Side-chain swaps in a minibinder against a CdiI immunity protein domain-containing protein

The surface covered by the binder was a mostly helical face of a CdiI immunity protein domain-containing protein from Actinomycetes, where hydrophobic side chains lie among acidic and basic ones. The binder was a helical protein of 93 residues. All structures and binding effects described here were computed, and none was measured.

Target sequence: MEVPEILRARASQPAPPALEQVRSFLRGYIADSDGLDEVRTELTRMAEINRETVRRKAVAIETLLADPPPPGTLAPMVAVDGNWVLDDETSDAAAAAWLADLASLIREVLDSTDR

Starting binder sequence: MKTIDEIVEEAFEEAKKDPKVKELAEEQGEEFEKALKELMKKALKRHGKDLTLSMIEAKAEYFVAKQPINPSEAQYLVAEALLVAKLKYEKNQ

A model of the two together, with the target as the first chain:
Amino acid sequence: MEVPEILRARASQPAPPALEQVRSFLRGYIADSDGLDEVRTELTRMAEINRETVRRKAVAIETLLADPPPPGTLAPMVAVDGNWVLDDETSDAAAAAWLADLASLIREVLDSTDR
Amino acid sequence: MKTIDEIVEEAFEEAKKDPKVKELAEEQGEEFEKALKELMKKALKRHGKDLTLSMIEAKAEYFVAKQPINPSEAQYLVAEALLVAKLKYEKNQ
């Protein structure tokens, strides 16, 4: 299968579940960042250009936390997908709290962009 | 054995064989091309052969959202360039 065909097949799918949306955000943004200050800076710029994309990240996290996955899911997401070290790397409660803080950070960005 | 810089240059030229990628690059100009090559270099330097398709898609999204461009089709084209770079990197191992 050629490269454009591979990407088109994935892109024609419906919007993924909140869990997968959060994993993609962690993998592409958090894991590659030099920290949350960088993430805030880039999300602020993104909100000035495409506010809806930034809002959807917050909604995905909030949706995930409102209907949490089974125990043993959230802690690895933060540790592995986000490449982020929490004090208790096995605690889903700690991971959920951190994700809630991340959603709050995104909401602060949305509030700060005069929209 | 090619350097990451050489792999990225070759990957960018190969990605432009897709006429949509070529058109995007020509429309956006030199600053976009420079930024895209930097993204490709950074992705290979950080992840090497551990760079996955899921990571490529997320990185393309982040990159396009940071650029002053229409994000819809551009996201696919950036992901295509990254995937070409990944495949060339793996072949150079």
């Amino acid at each position: 299968m050629e490269v454009p065909e591979i990407l088109r097949a994935r892109a024609s799918q419906p919007a993924p579940p909140a869990l997968e949306q959060v994993r993609s955000f962690l993998r592409g943004y958090i894991a590659d960042s030099d920290g949350l200050d960088e993430v805030r800076t880039e999300l602020t710029r993104m909100a000035e250009i495409n506010r809806e994309t930034v809002r959807r990240k917050a909604v995905a996290i909030e949706t995930l936390l409102a209907d949490p996955p089974p125990p043993g899911t959230l802690a690895p997401m933060v540790a592995v997908d986000g490449n982020w070290v929490l004090d208790d790397e096995t605690s889903d409660a700690a991971a959920a709290a951190w994700l809630a803080d991340l959603a709050s950070l995104i909401r602060e960005v949305l509030d700060s962009t005069d929209r | 054995m090619k350097t990451i810089d050489e792999i990225v240059e070759e990957a960018f030229e190969e990605a432009k064989k897709d006429p949509k990628v070529k058109e995007l690059a020509e429309e956006q100009g030199e600053e976009f091309e420079k930024a895209l090559k930097e993204l490709m270099k950074k992705a290979l330097k950080r992840h090497g052969k551990d760079l996955t398709l899921s990571m490529i898609e997320a990185k393309a999204e982040y990159f396009v959202a940071k650029q002053p461009i229409n994000p819809s089709e551009a996201q696919y084209l950036v992901a295509e360039a990254l995937l070409v770079a990944k495949l060339k990197y793996e072949k150079n191992q």

Each design carried one swap in the binder and was compared with the reference, meaning the best design up to that point. The starting binder, which could not be placed reliably on the target, was the first reference.

A58D replaced an alanine in binder helix 4 whose contacts were undefined. As a result of the swap, predicted affinity held about level. The binder's placement remained uncertain, so no structural explanation was available.

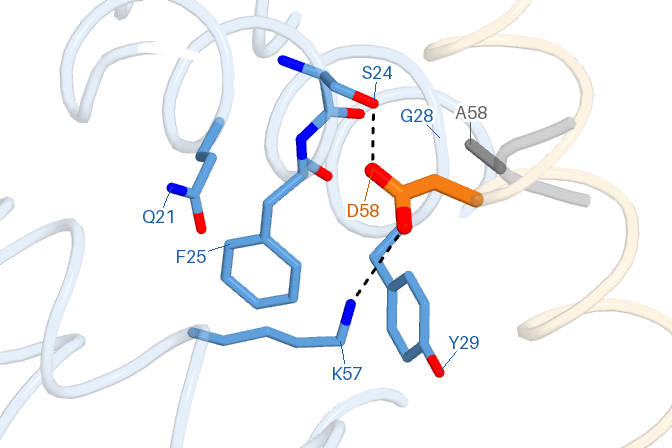
A58D near target S24, G28 and Y29, with the old side chain gray, the new one orange and target residues blue. These views use one predicted model apiece and draw its polar contacts as dashes; some don't hold up in repeat predictions, and the text doesn't count them.

Y76V shortened a tyrosine in binder helix 5, also without assignable contacts. The resulting design was predicted to bind about as tightly as the reference. The valine only grazed target L7, apparently too lightly to matter.

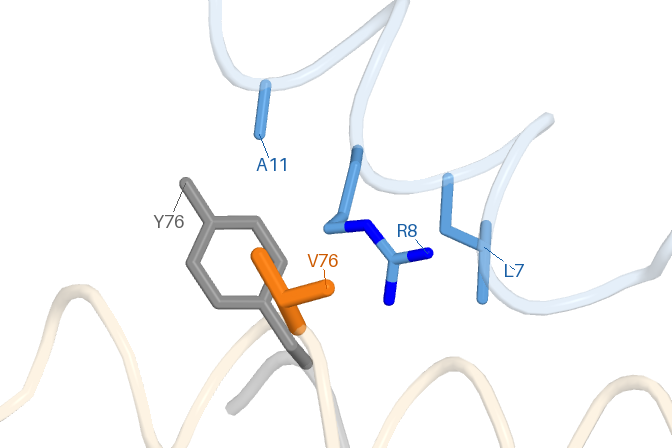
Y76V beside target L7, R8 and A11.

E61I put a hydrophobic residue in place of a helix 4 glutamate with no established partner. This variant was expected to associate about as readily as the reference. It too lacked a reliable pose, so the tie said little about the position.

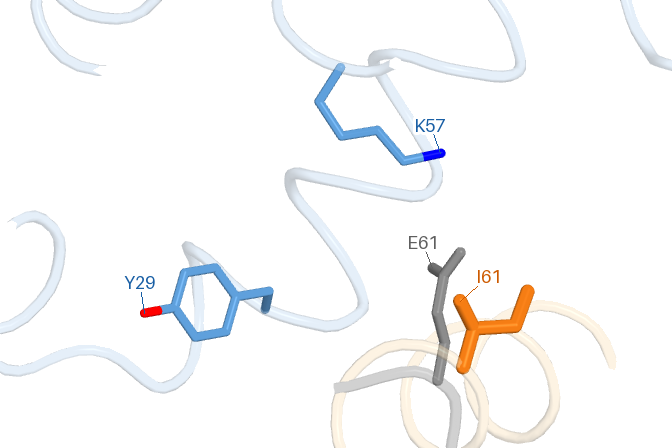
E61I beside target Y29 and K57.

P71S replaced a proline in the loop before binder helix 5, whose contacts were likewise unknown. Once serine was introduced, modelled binding became tighter, and this design became the reference. The serine only brushed target I49, which did not explain the gain. Relief of proline's backbone restriction may have helped the neighboring helices settle on the target.

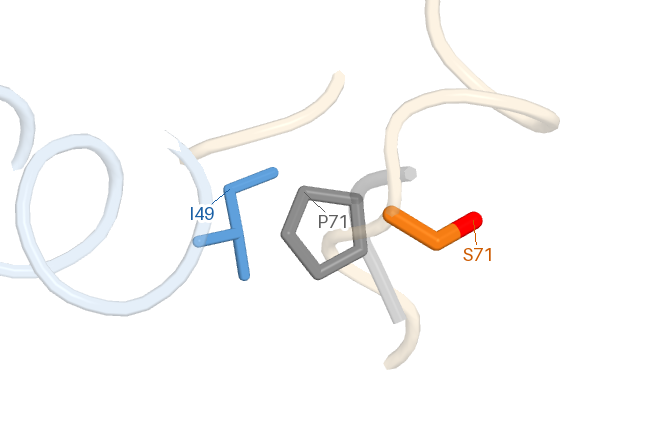
P71S near target I49, with the old binder laid onto the new pose.

N70M changed the adjacent loop asparagine, which hydrogen-bonded to the backbone of target R45. As a result, predicted affinity decreased. Methionine lay against target R45 and I49 without that bond. Elsewhere, binder E61 gained a hydrogen bond to target T53, and binder A58 left target Y29. Nonpolar contact was probably a poor substitute for a polar interaction in this loop.

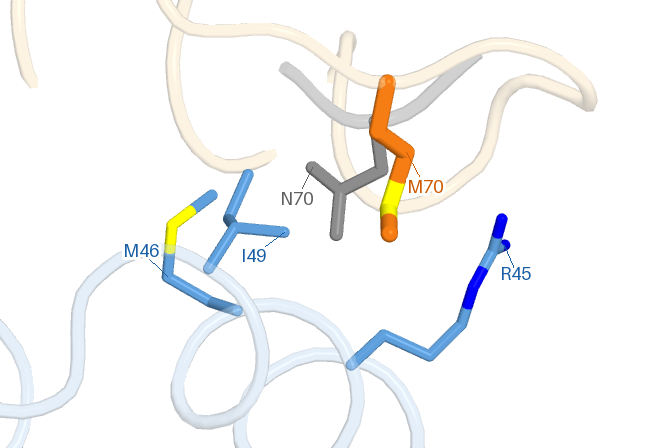
N70M beside target R45, M46 and I49.

L83Y enlarged a helix 5 leucine that nestled against target V3, I6 and L7. The result was a looser predicted binder than the reference. Tyrosine retained only target V3, and binder Y62 and A65 also lost contacts, although binder E80 reached target P4. The rigid, hydroxyl-tipped ring probably fitted this aliphatic patch less well than leucine.

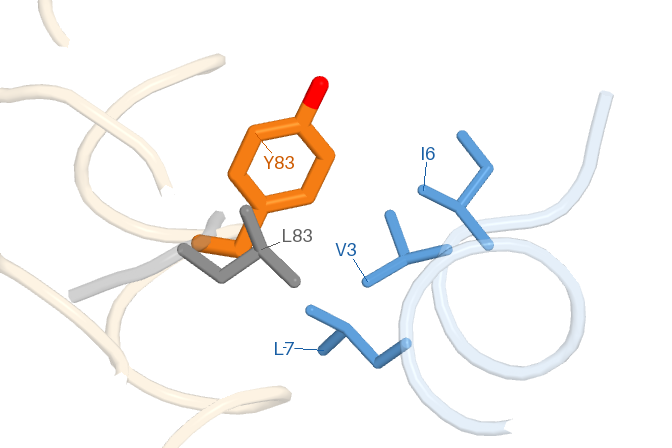
L83Y beside target V3, I6 and L7.

N70K placed a positive charge at the loop position where asparagine bonded to the backbone of target R45. The variant was computed to associate about as readily as the reference, and asparagine was kept. Lysine formed a salt bridge with target E48, amid mixed gains and losses elsewhere. Unlike methionine, it exchanged one polar interaction for another, which may explain why it broke even.

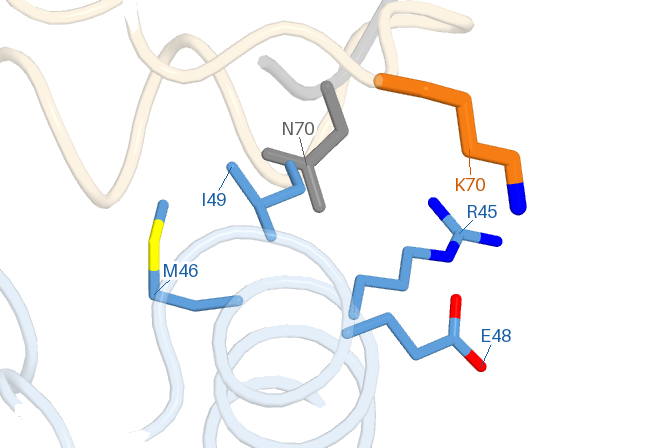
N70K beside target R45, E48 and I49.

H47Y replaced a histidine in binder helix 3 that had no lasting contact with the target. With tyrosine in place, predicted binding became far tighter, and P71S+H47Y became the reference. The new ring rested against target R27. Aromatic rings pair well with arginine's long chain and flat charged group, and tyrosine's greater reach probably made the contact possible.

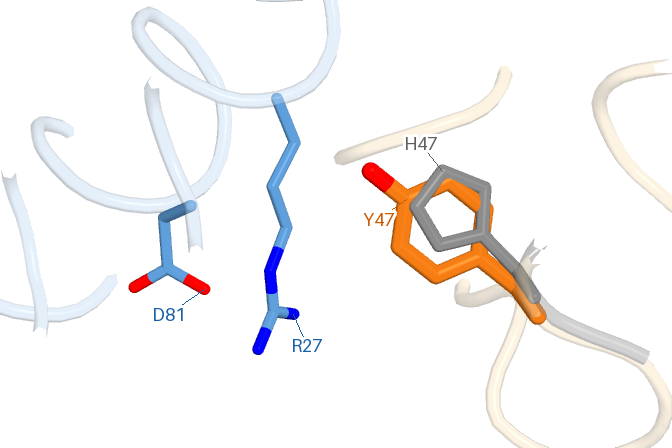
H47Y beside target R27 and D81.

E80I removed the charge from a helix 5 position that touched target V3. Computed affinity was essentially unchanged, and the swap was not retained. Isoleucine touched both V3 and L7 of the target, suggesting that extra coverage of this hydrophobic patch added little.

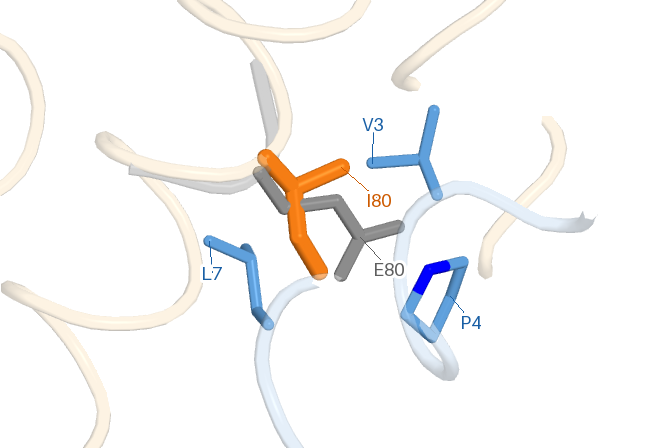
E80I beside target V3, P4 and L7.

Y62L replaced a helix 4 tyrosine that contacted target Y29, D32, S33, E38, V39 and E42 and hydrogen-bonded to E38. This design was predicted to bind far more loosely than the reference. Leucine reached only target Y29 and E42. The site appeared to need the broad ring, its hydroxyl or both, since the swap removed them together.

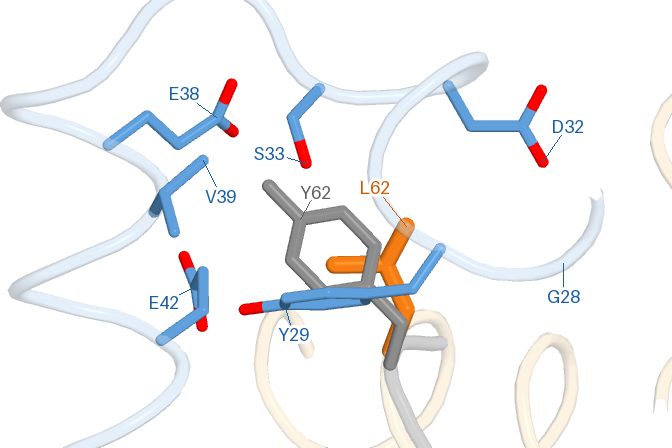
Y62L among target Y29, D32, S33, E38, V39 and E42.

A65G removed the methyl group of a helix 4 alanine that sat against target E42 and hydrogen-bonded through its backbone to target R45. The variant was expected to associate much less readily than the reference. Glycine kept the backbone bond but lost the E42 contact, while binder R46 picked up target N83. Lost packing and glycine's tendency to destabilize helices may both have contributed.

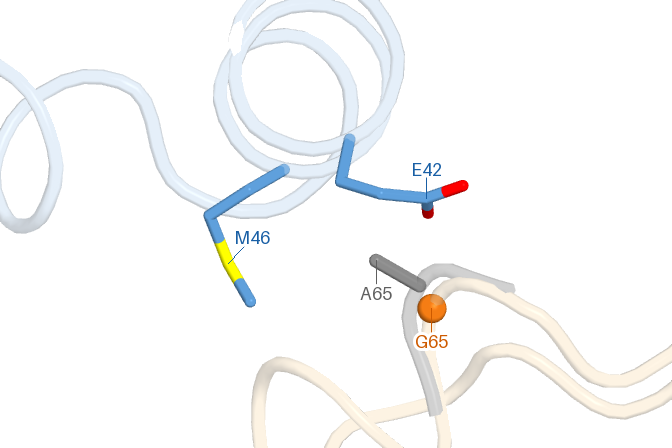
A65G beside target E42 and M46.

E61W replaced the helix 4 glutamate, which in this reference touched target Y29 and M46, hydrogen-bonded to Y29 and formed a salt bridge with target K57. Once tryptophan was introduced, modelled binding became far weaker. The indole lay against target M46 and T53, but both polar links disappeared, and binder A58 and Y62 lost some of their earlier contacts. Added bulk apparently could not replace a well-matched carboxylate.

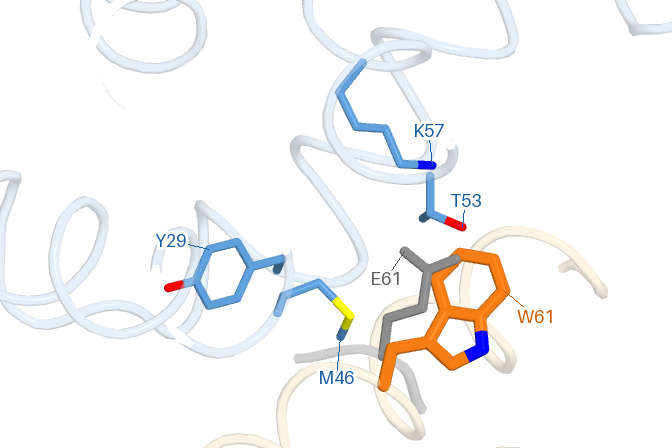
E61W among target Y29, M46, T53 and K57.

K59D reversed the charge of a helix 4 lysine that paired with target D32, touched target G28 and hydrogen-bonded to the backbone of target R27. As a result, predicted affinity fell sharply. Aspartate found no stable partner, and binder Y62 lost contact with target D32 and S33. The short acid could not donate the hydrogen bond and was probably repelled by target D32.

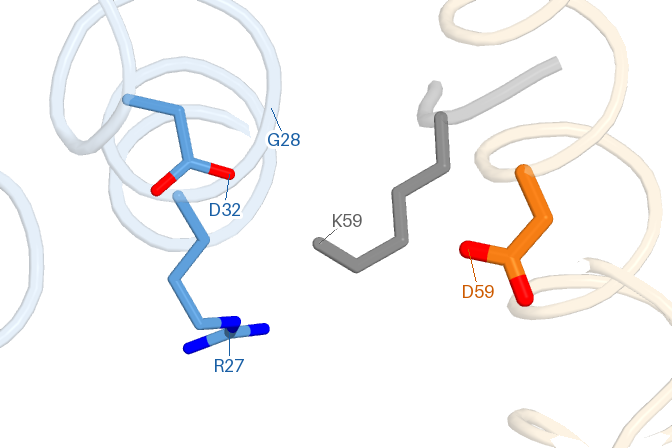
K59D beside target R27, G28 and D32.

M55D introduced an acid one turn earlier in helix 4, where methionine leaned on target R27. The resulting design was a far tighter predicted binder, and P71S+H47Y+M55D became the reference. Aspartate stayed against target R27, added a salt bridge to it, and hydrogen-bonded to target S24 through both side chain and backbone. The backbone of binder D50 also gained a bond to target R27, although binder L53 left target I6. Matching the arginine's charge probably secured this end of the helix.

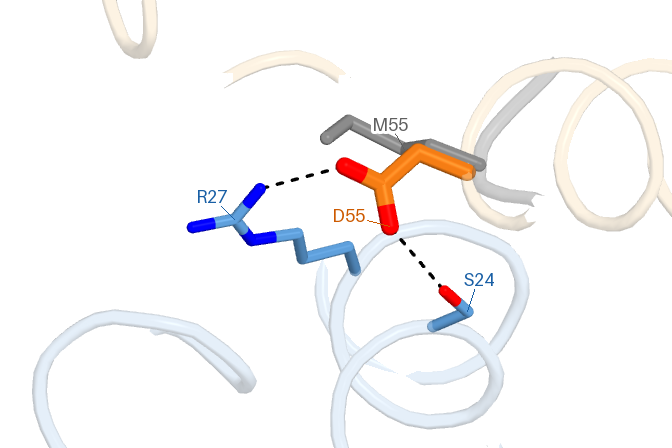
M55D beside target S24 and R27.

S54K lengthened a helix 4 serine that hydrogen-bonded to target R10 and E20. The variant was computed to associate far less readily than the reference. Lysine formed a salt bridge with target E20 and touched target R27, but the binder shifted, and its Y47 and D50 both lost their hold on R27. The long side chain probably did not fit where serine had, so the new salt bridge came at the expense of the surrounding interactions.

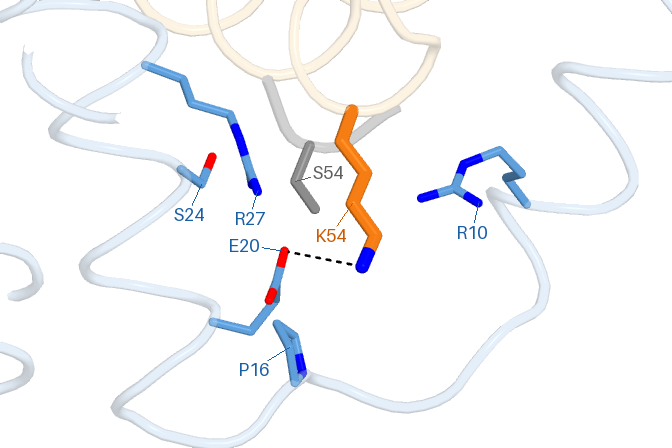
S54K among target R10, E20, S24 and R27.

D50N neutralized a binder loop aspartate whose backbone hydrogen-bonded to target R27. With asparagine introduced, predicted binding was neither appreciably tighter nor weaker, and the reference stood. The bond persisted, although binder Y76 lost one to the backbone of target P4. An interaction made through the main chain presumably had little need of the side chain's charge.

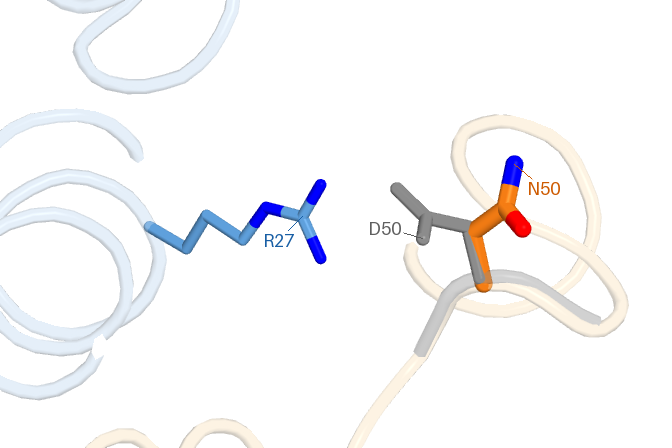
D50N beside target R27.

The best design of the series was P71S+H47Y+M55D, which had a confidently modelled interface and was predicted to bind far better than the starting binder.

Final binder sequence: MKTIDEIVEEAFEEAKKDPKVKELAEEQGEEFEKALKELMKKALKRYGKDLTLSDIEAKAEYFVAKQPINSSEAQYLVAEALLVAKLKYEKNQ

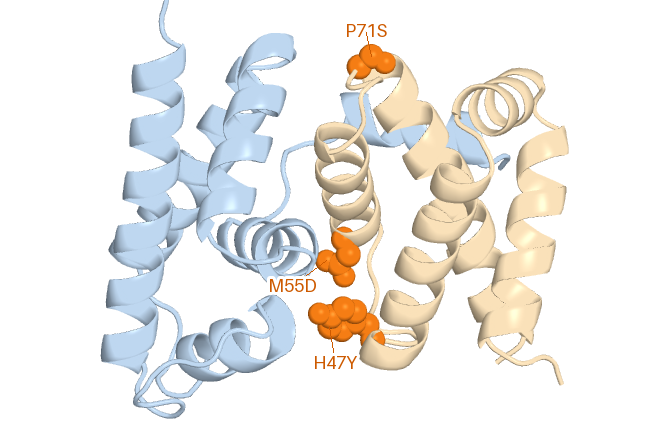
The whole final complex, with the target pale blue, the binder pale orange and the side chains of P71S+H47Y+M55D as orange spheres.

Overall, the predictions favored an interface carried by binder helix 4, with charges matched locally to the target. They preferred a small hydrogen-bonding residue at binder position 54 for target R10 and E20, an acid at 55 for target R27 and S24, a base at 59 for target D32, and an acid at 61 for target K57 and Y29. Tyrosine at 62 and alanine at 65 completed that face. Around it, they favored tyrosine at binder position 47 against target R27, leucine at 83 on the patch of target V3, I6 and L7, a polar residue at 70, and serine over proline at 71. Binder positions 50 and 80 tolerated the swaps tried, whereas ties obtained without a reliable pose were weak evidence of tolerance. The predictions disfavored bulkier residues at binder positions 54, 61 and 83, an acid at 59, smaller side chains at 62 and 65, and methionine at 70.